# Shaping a minibinder for an amidase

The target is N-acetylmuramoyl-L-alanine amidase from Bacteroidota, or possibly one domain of it: MKKVDYLIIQSTESGEGIPVTKEDIIDLHTTDKKLGGYGFNRPGIDYLIQPDGAMETLVSEDNPTTVDLWGISEGKEGVLGICKHIAYVGGRTEKEVKSKDSRTTAQIKSLEAIVKFYVLKFPKIQVLGLDEAPAMKGKENPAFSVSIWLEEIGVPEINIFKKIKKE

The starting design is a 71-residue minibinder: SNFTPEELLRELEEEYGEVVRFYLDLPDEVEISKRALAGFADFLYEDVASNPKFKGVTEDDLFRALGVEPR

Backbone model:
Amino acid sequence: MKKVDYLIIQSTESGEGIPVTKEDIIDLHTTDKKLGGYGFNRPGIDYLIQPDGAMETLVSEDNPTTVDLWGISEGKEGVLGICKHIAYVGGRTEKEVKSKDSRTTAQIKSLEAIVKFYVLKFPKIQVLGLDEAPAMKGKENPAFSVSIWLEEIGVPEINIFKKIKKE
Amino acid sequence: SNFTPEELLRELEEEYGEVVRFYLDLPDEVEISKRALAGFADFLYEDVASNPKFKGVTEDDLFRALGVEPR
Repeated sequence: MKKVDYLIIQSTESGEGIPVTKEDIIDLHTTDKKLGGYGFNRPGIDYLIQPDGAMETLVSEDNPTTVDLWGISEGKEGVLGICKHIAYVGGRTEKEVKSKDSRTTAQIKSLEAIVKFYVLKFPKIQVLGLDEAPAMKGKENPAFSVSIWLEEIGVPEINIFKKIKKE
Repeated sequence: SNFTPEELLRELEEEYGEVVRFYLDLPDEVEISKRALAGFADFLYEDVASNPKFKGVTEDDLFRALGVEPR
């Protein structure tokens, strides 16, 4: 498995209980911007976690990502390196009016398993929520505090992303 | 491979820690699909397939060690 410097936890920003397939994500992310998509050259997430806890791979380990598809700032607060993105299906209320931590128990457990695997495999990895990236401040994704959650599941403090502070 | 399912599970846990047993050790009241365990096994195999410690271990061997029906 290739080195990963940052593991980024996010949601699909979809309504609780609304089905989202990996094909829906691929279509949204790779469709031309003028047709309502994001215009990426590959899906912007690597793994999708379904409400039943199933993990679905969108991008294989042999297809490394060095492209900052989400515009996560380099040089300001230092998300510099190879990123992997994990999204749970959900993140908004059923009517999609507002953000919500809609993680099912099964999704929480699958996210925990994958996070703990990456922390073991890559002892220097930094784990963060999408909203903790410098360019993504104020974004309501993944709709829960990733840093607090990582502490609750016992991820070492050294692996919990902290912004680089300058004097 | 040269591992029994029980031996392989022990070696996997030594290499990858307690996360290997994560789904197996879930309380019965936690509703999680068999697809989740199978998906995790596929994910884990991406690393196992290239790990010298597990040379000759097939995906079916890994599924058996984790209690997943071979495909």

The target's site combines a helical face, including Lys109, Ala113, Phe117 and Lys121, with a loop and strand running from Asp52 to Glu56. The binder meets it mainly through helices 2 and 3 and the loop between them. All structures and outcomes here are computed, not measured, so every verdict on binding is a prediction.

Each candidate is made from the current lead, initially the starting design, and its changes carry forward only if it takes over.

## 1. Y16W/F22Q/L26W

Problem: Does predicted binding go down after Y16W/F22Q/L26W?

Solution: No, it stays about level, and the lead is unchanged. The binder's larger Trp16 and Trp26 reach target Leu120 and Ala106, while Gln22 trades packing for hydrogen bonds to target Lys109 and Lys116. Binder Tyr23 loses its hydrogen bond to target Ser110, so gains and losses may cancel.

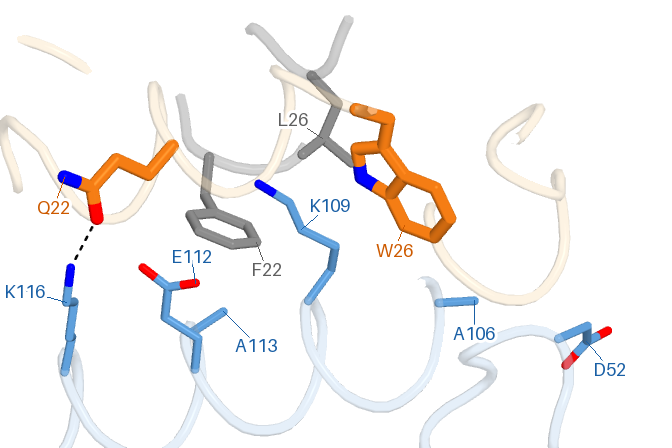
F22Q and L26W, with old side chains gray and new ones orange, beside target Ala106, Lys109 and Lys116 in blue. Here and below, any dashes link polar atoms that lie close in one sampled model; a bond that most other predictions lack is treated as absent in the text.

## 2. V19Q/R35H/F43D

Problem: Does V19Q/R35H/F43D retain, exceed or fall short of the current lead's predicted binding?

Solution: It falls far short, with no reliable modelled complex. In the lead, Val19 and Phe43 cover hydrophobic surface around target Phe117, and Arg35 forms salt bridges with target Asp52 and Glu56. Polar replacements probably suit that hydrophobic surface poorly, though no single change can be blamed.

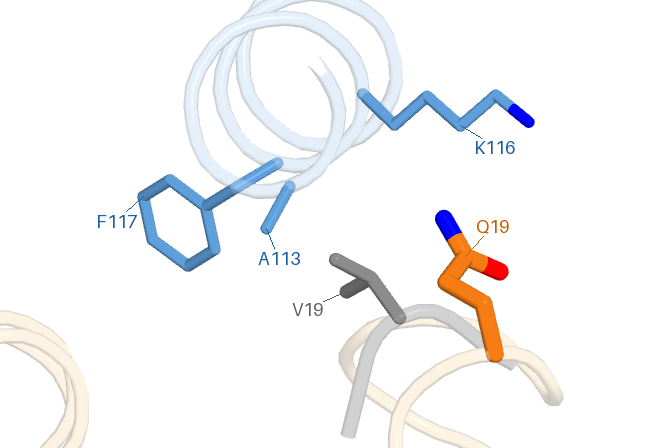
V19Q overlaid on the lead's pose, with target Ala113, Lys116 and Phe117.

## 3. A36H

Problem: Is A36H predicted to give the target a stronger partner?

Solution: No, a weaker one. Ala36, in binder helix 3, rests against target Gly53. Histidine adds a hydrogen bond to the backbone of target Asp52, but binder Ser33 loses its own bonds to that residue, which suggests crowding.

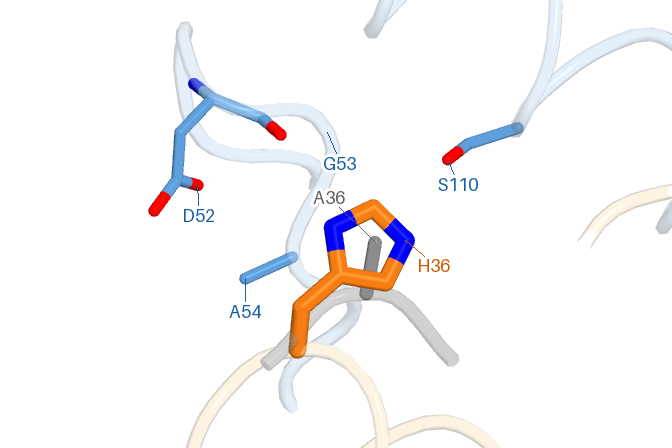
A36H with target Asp52, Gly53 and Ala54.

## 4. V19A/R35F/F43P

Problem: Does modelled binding drop with V19A/R35F/F43P?

Solution: Yes, sharply, and the binder cannot be placed with confidence. Its Val19 shrinks, Arg35 loses the charge that pairs with target Asp52 and Glu56, and the Phe43 ring gives way to a proline that may distort helix 3. Any of these could contribute.

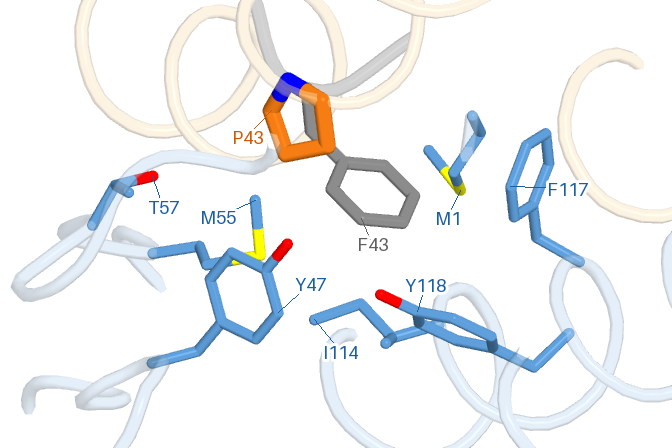
F43P overlaid on the lead's pose, with target Tyr47, Met55, Phe117 and Tyr118.

## 5. Y23F/V30Q/G39D

Problem: Does Y23F/V30Q/G39D match, exceed or trail the current lead in predicted binding?

Solution: It exceeds it and becomes the lead. Binder Gly39 only grazes target Met55, whereas Asp39 lies against it and hydrogen-bonds to its backbone. Binder Phe23 gives up the bond to target Ser110, and neither it nor Gln30 holds a steady contact. The new link to the strand is a plausible explanation, but its effect is not isolated.

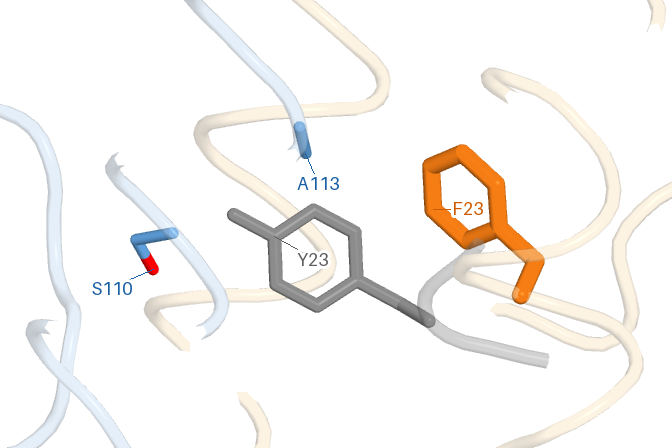
Y23F with target Ser110 and Ala113.

## 6. E31R

Problem: Should we expect a stronger partner from E31R?

Solution: No, the prediction is a weaker one. In the binder's loop, Glu31 touches target Thr105 and shares a backbone hydrogen bond with target Ala106. Arginine keeps the first contact but loses the bond, perhaps because the loop shifts.

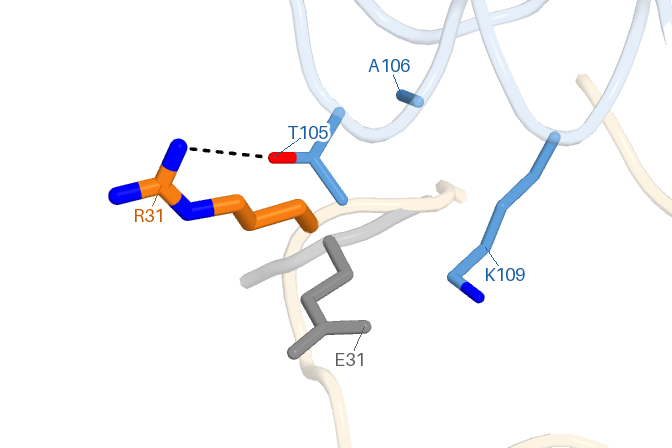
E31R with target Thr105, Ala106 and Lys109.

## 7. L26E

Problem: Does L26E lower predicted binding?

Solution: No, it raises it, and the change is kept. Neither Leu26 in the current lead nor its replacement touches the target consistently. Elsewhere, binder Phe22 gains contact with target Ser110, while binder Glu18 nears the like-charged target Glu112. These contacts do not clearly explain the gain.

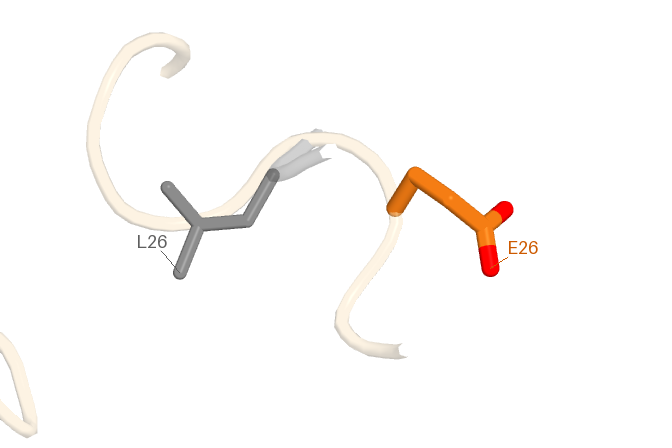
L26E, with no target residue near enough to draw.

## 8. I32P

Problem: Does I32P retain, surpass or fall below the current lead's computed binding?

Solution: It roughly retains it, so the lead keeps Ile32. Both side chains sit against target Ala106 and Lys109. The binder's loop apparently tolerates proline's rigid backbone, and the ring supplies similar nonpolar contact.

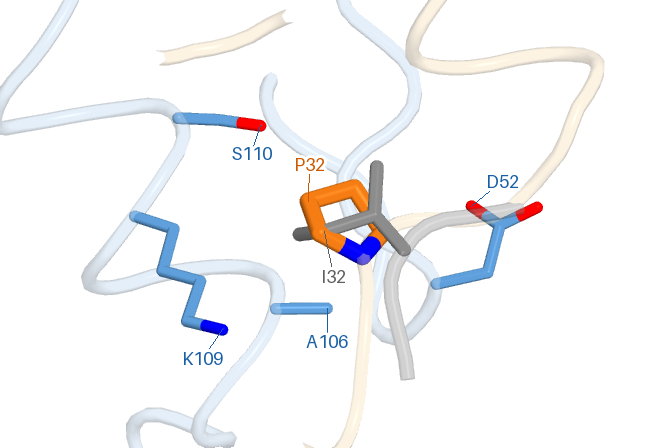
I32P with target Ala106 and Lys109.

## 9. F22T

Problem: Does F22T make a stronger predicted partner than the current lead?

Solution: No, a much weaker one. Phe22, in binder helix 2, lies across target Lys109, Ser110 and Ala113. Threonine still reaches that helix, but binder Ser33 loses hydrogen bonds to target Asp52. The small, branched side chain may alter how the binder sits.

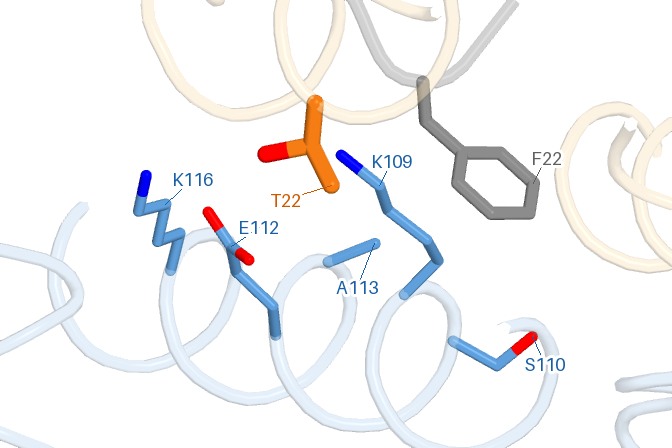
F22T with target Lys109, Ser110, Glu112 and Ala113.

## 10. R35K

Problem: Is binding expected to go down after R35K?

Solution: No, it is predicted to go up, making this candidate the lead. Binder Lys35 stays against target Ala54 but lacks arginine's salt bridges to target Asp52 and Glu56. The contacts leave the gain unexplained, although lysine does preserve a positive charge near those acids.

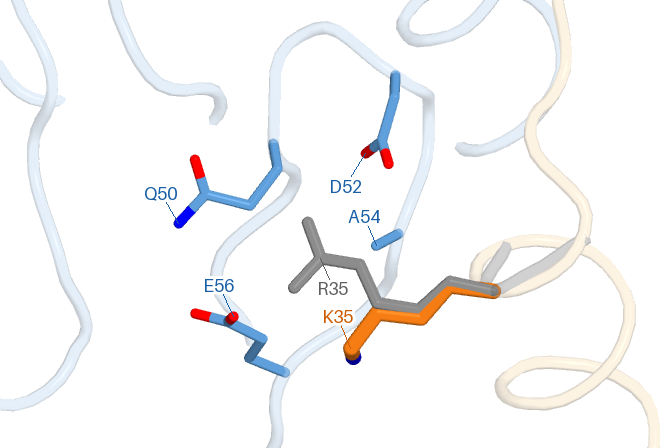
R35K with target Asp52, Ala54 and Glu56.

## 11. D47G

Problem: Does D47G equal, exceed or fall short of the current lead's modelled binding?

Solution: It falls far short. Binder Asp47 leans on target Phe117 and forms a salt bridge with target Lys121, while glycine scarcely reaches Phe117. The lost charge pair and packing probably matter, and glycine may also loosen helix 3.

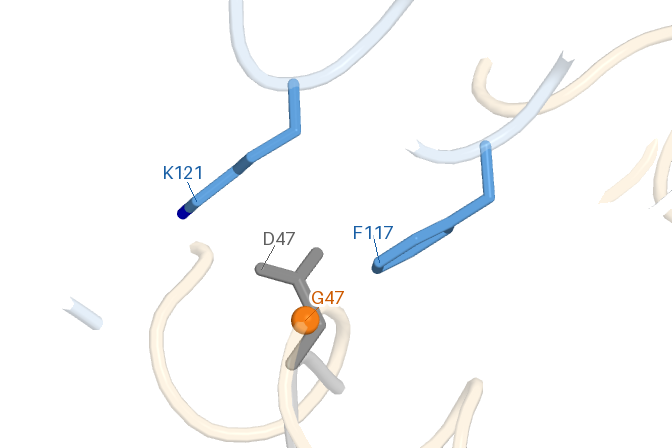
D47G with target Phe117 and Lys121.

## 12. F43Y

Problem: Is the target predicted to gain a stronger partner through F43Y?

Solution: No, a far weaker one, with no dependable bound arrangement. Binder Phe43 nestles among target Tyr47, Met55, Phe117 and Tyr118. Tyrosine adds only a hydroxyl, so this largely hydrophobic pocket may lack the room or a hydrogen-bond partner for it.

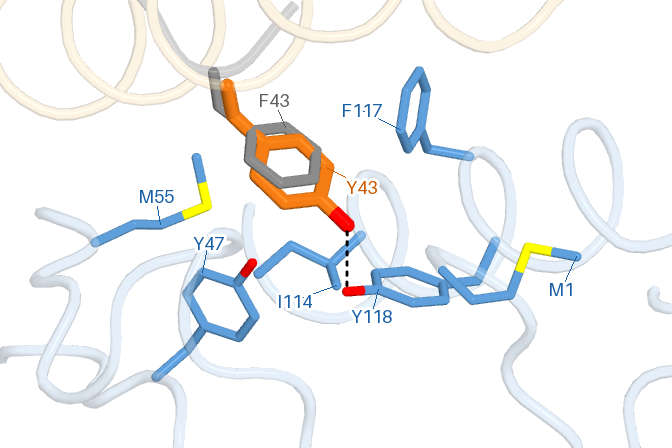
F43Y with target Tyr47, Met55, Phe117 and Tyr118.

## 13. E15D

Problem: Does computed binding decline with E15D?

Solution: Yes, steeply. Glutamate and the shorter aspartate both merely brush target Leu120 from binder helix 1. Farther away, binder Ser33 loses a hydrogen bond to the backbone of target Asp52, but the local contacts do not account for so large a drop.

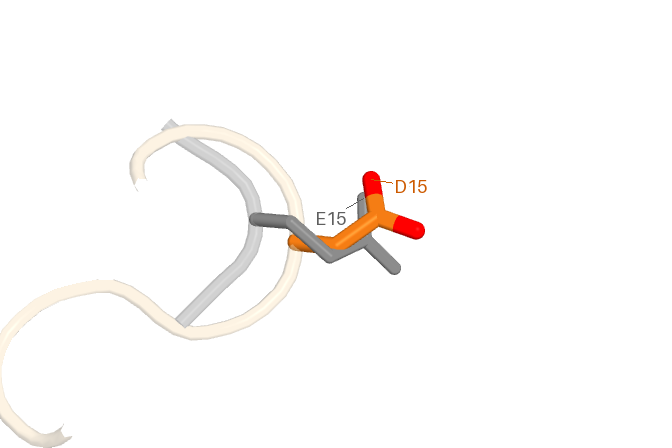
E15D, with no target residue close enough to show.

## 14. V19W/D39W/F43A

Problem: Does V19W/D39W/F43A match, beat or trail the current lead's predicted binding?

Solution: It trails by a wide margin, and its placement is uncertain. Bulky tryptophans replace binder Val19, which meets target Lys116 and Phe117, and binder Asp39, which bonds to target Met55. Alanine removes the ring from position 43. Crowding and an emptied pocket are both possible causes.

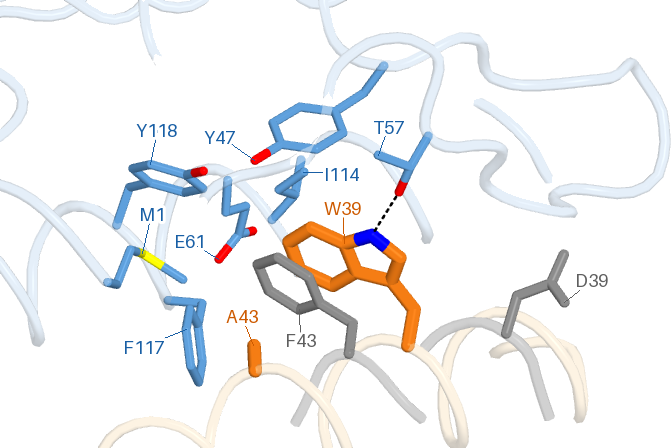
D39W and F43A with target Tyr47, Thr57, Phe117 and Tyr118.

## 15. F43P

Problem: Is F43P alone expected to yield a stronger partner?

Solution: No, a much weaker one is predicted, and no convincing complex emerges. Proline cannot supply the binder's aromatic contact with target Tyr47, Met55, Phe117 and Tyr118, and it may kink the helix. This change is enough for a large loss without its companions from candidate 4.

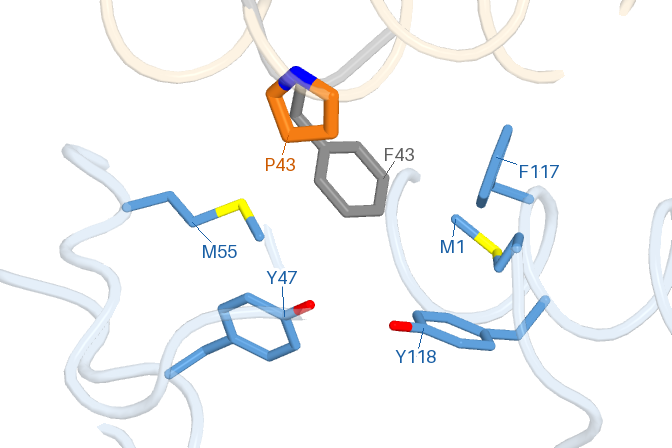
F43P superimposed on the lead's pose, with target Tyr47, Met55, Phe117 and Tyr118.

## 16. F22E/Q30G/D39F

Problem: Does predicted binding fall after F22E/Q30G/D39F?

Solution: Yes, a long way, leaving no trustworthy pose. In the current lead, Phe22 lies along the target helix, Gln30 now touches target Thr105 and Lys109, and Asp39 bonds to target Met55. All are replaced together, so their effects cannot be separated.

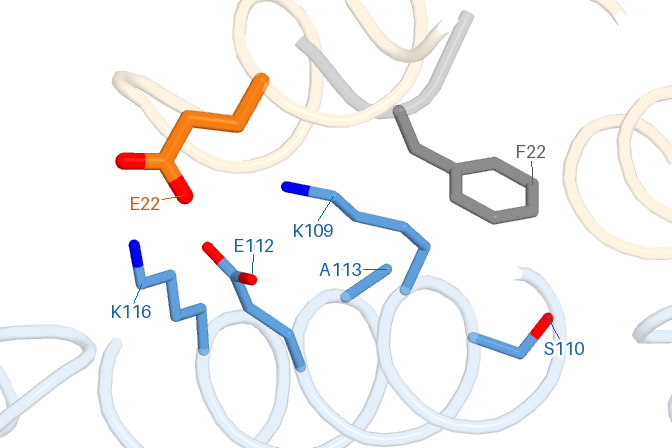
F22E overlaid on the lead's pose, with target Lys109, Glu112 and Ala113.

## 17. F22W

Problem: Does F22W retain, exceed or fall short of the current lead's expected binding?

Solution: It falls short. Binder Trp22 keeps contact with target Lys109 and Ala113 and adds a hydrogen bond to the Lys109 backbone, but it no longer touches target Ser110. The larger ring may fit this surface less closely.

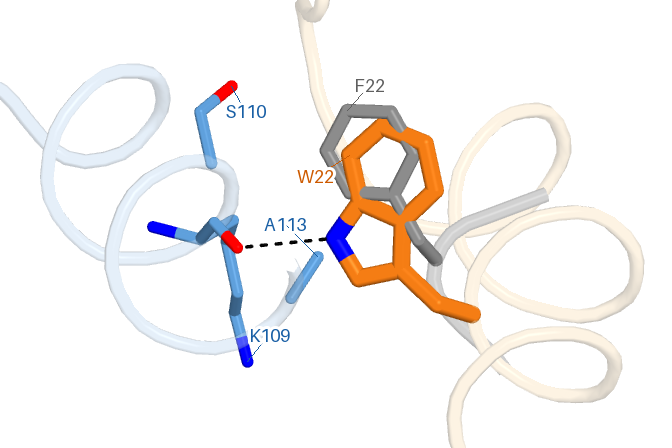
F22W with target Lys109, Ser110 and Ala113.

## 18. L44V

Problem: Does L44V offer the target a stronger predicted partner?

Solution: No, a weaker one. Both binder side chains touch target Phe117, so the contacts alone give no reason. Valine is shorter and less suited to helices, which could mean looser packing or a less stable helix 3.

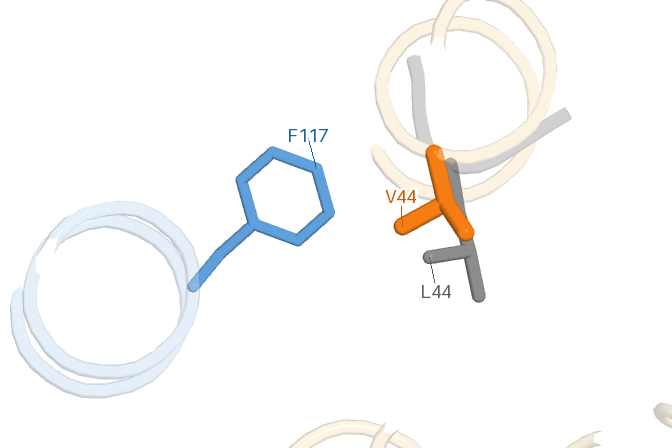
L44V with target Phe117.

## 19. K35I

Problem: Does modelled binding go down with K35I?

Solution: Yes, greatly. Binder Lys35 rests on target Ala54, which isoleucine hardly reaches. The change also removes a positive charge near target Asp52 and Glu56, so both reach and charge may matter here.

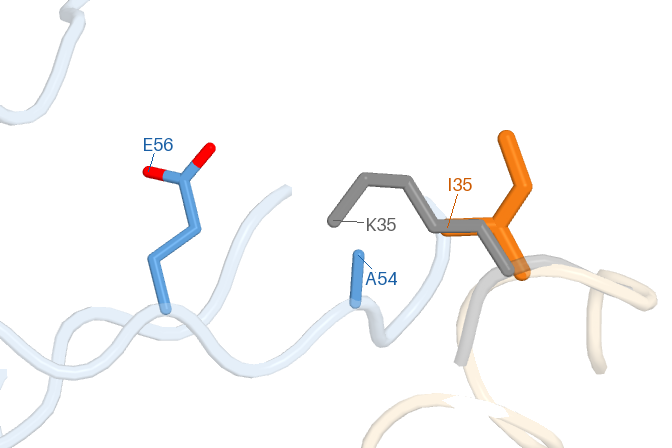
K35I with target Ala54 and Glu56.

## The final design

The best design overall is candidate 10, which carries Y23F/L26E/V30Q/R35K/G39D and is predicted to bind far better than the start, with a confidently modelled interface.

Its sequence is: SNFTPEELLRELEEEYGEVVRFFLDEPDEQEISKKALADFADFLYEDVASNPKFKGVTEDDLFRALGVEPR

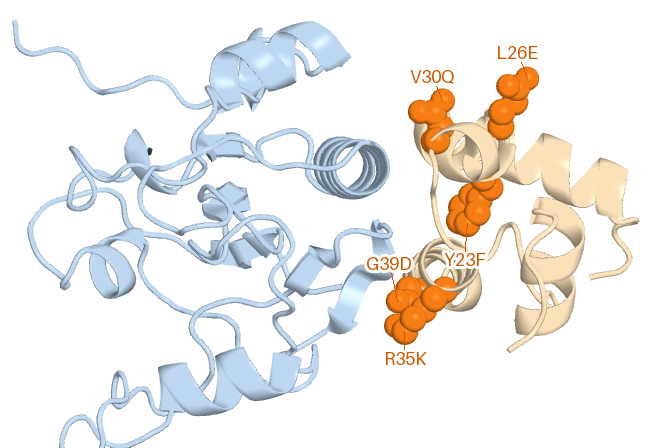
The final complex, with the target pale blue, the binder pale orange and side chains that differ from the start as orange spheres.

## What this target wants from a binder

The predictions favor phenylalanine at binder position 43, in the pocket formed by target Tyr47, Met55, Phe117 and Tyr118. Nearby, they favor leucine at binder position 44 against target Phe117, and aspartate at 47 to pair with target Lys121.

Along the target's loop and strand, the preferred binder uses Ser33 to hydrogen-bond with target Asp52, a small Ala36 against target Gly53, and Asp39 to bond with the backbone of target Met55, although Ser33 and Asp39 are never tested alone. Binder position 35 appears to want a long, positive side chain, with lysine ahead of arginine.

On the target helix, the predictions favor binder Phe22 over threonine or tryptophan, although glutamine is tolerated alongside two other changes. Binder Val19 and Phe40 add nonpolar packing, as does isoleucine or proline at 32. Glutamate is preferred at binder positions 15, 26 and 31, for less evident reasons.

The predictions argue against tyrosine or proline at binder position 43, glycine at 47, isoleucine at 35, valine at 44 and a bulky histidine at 36. They also counsel against assuming that a conservative change is harmless or that a new hydrogen bond is a net gain.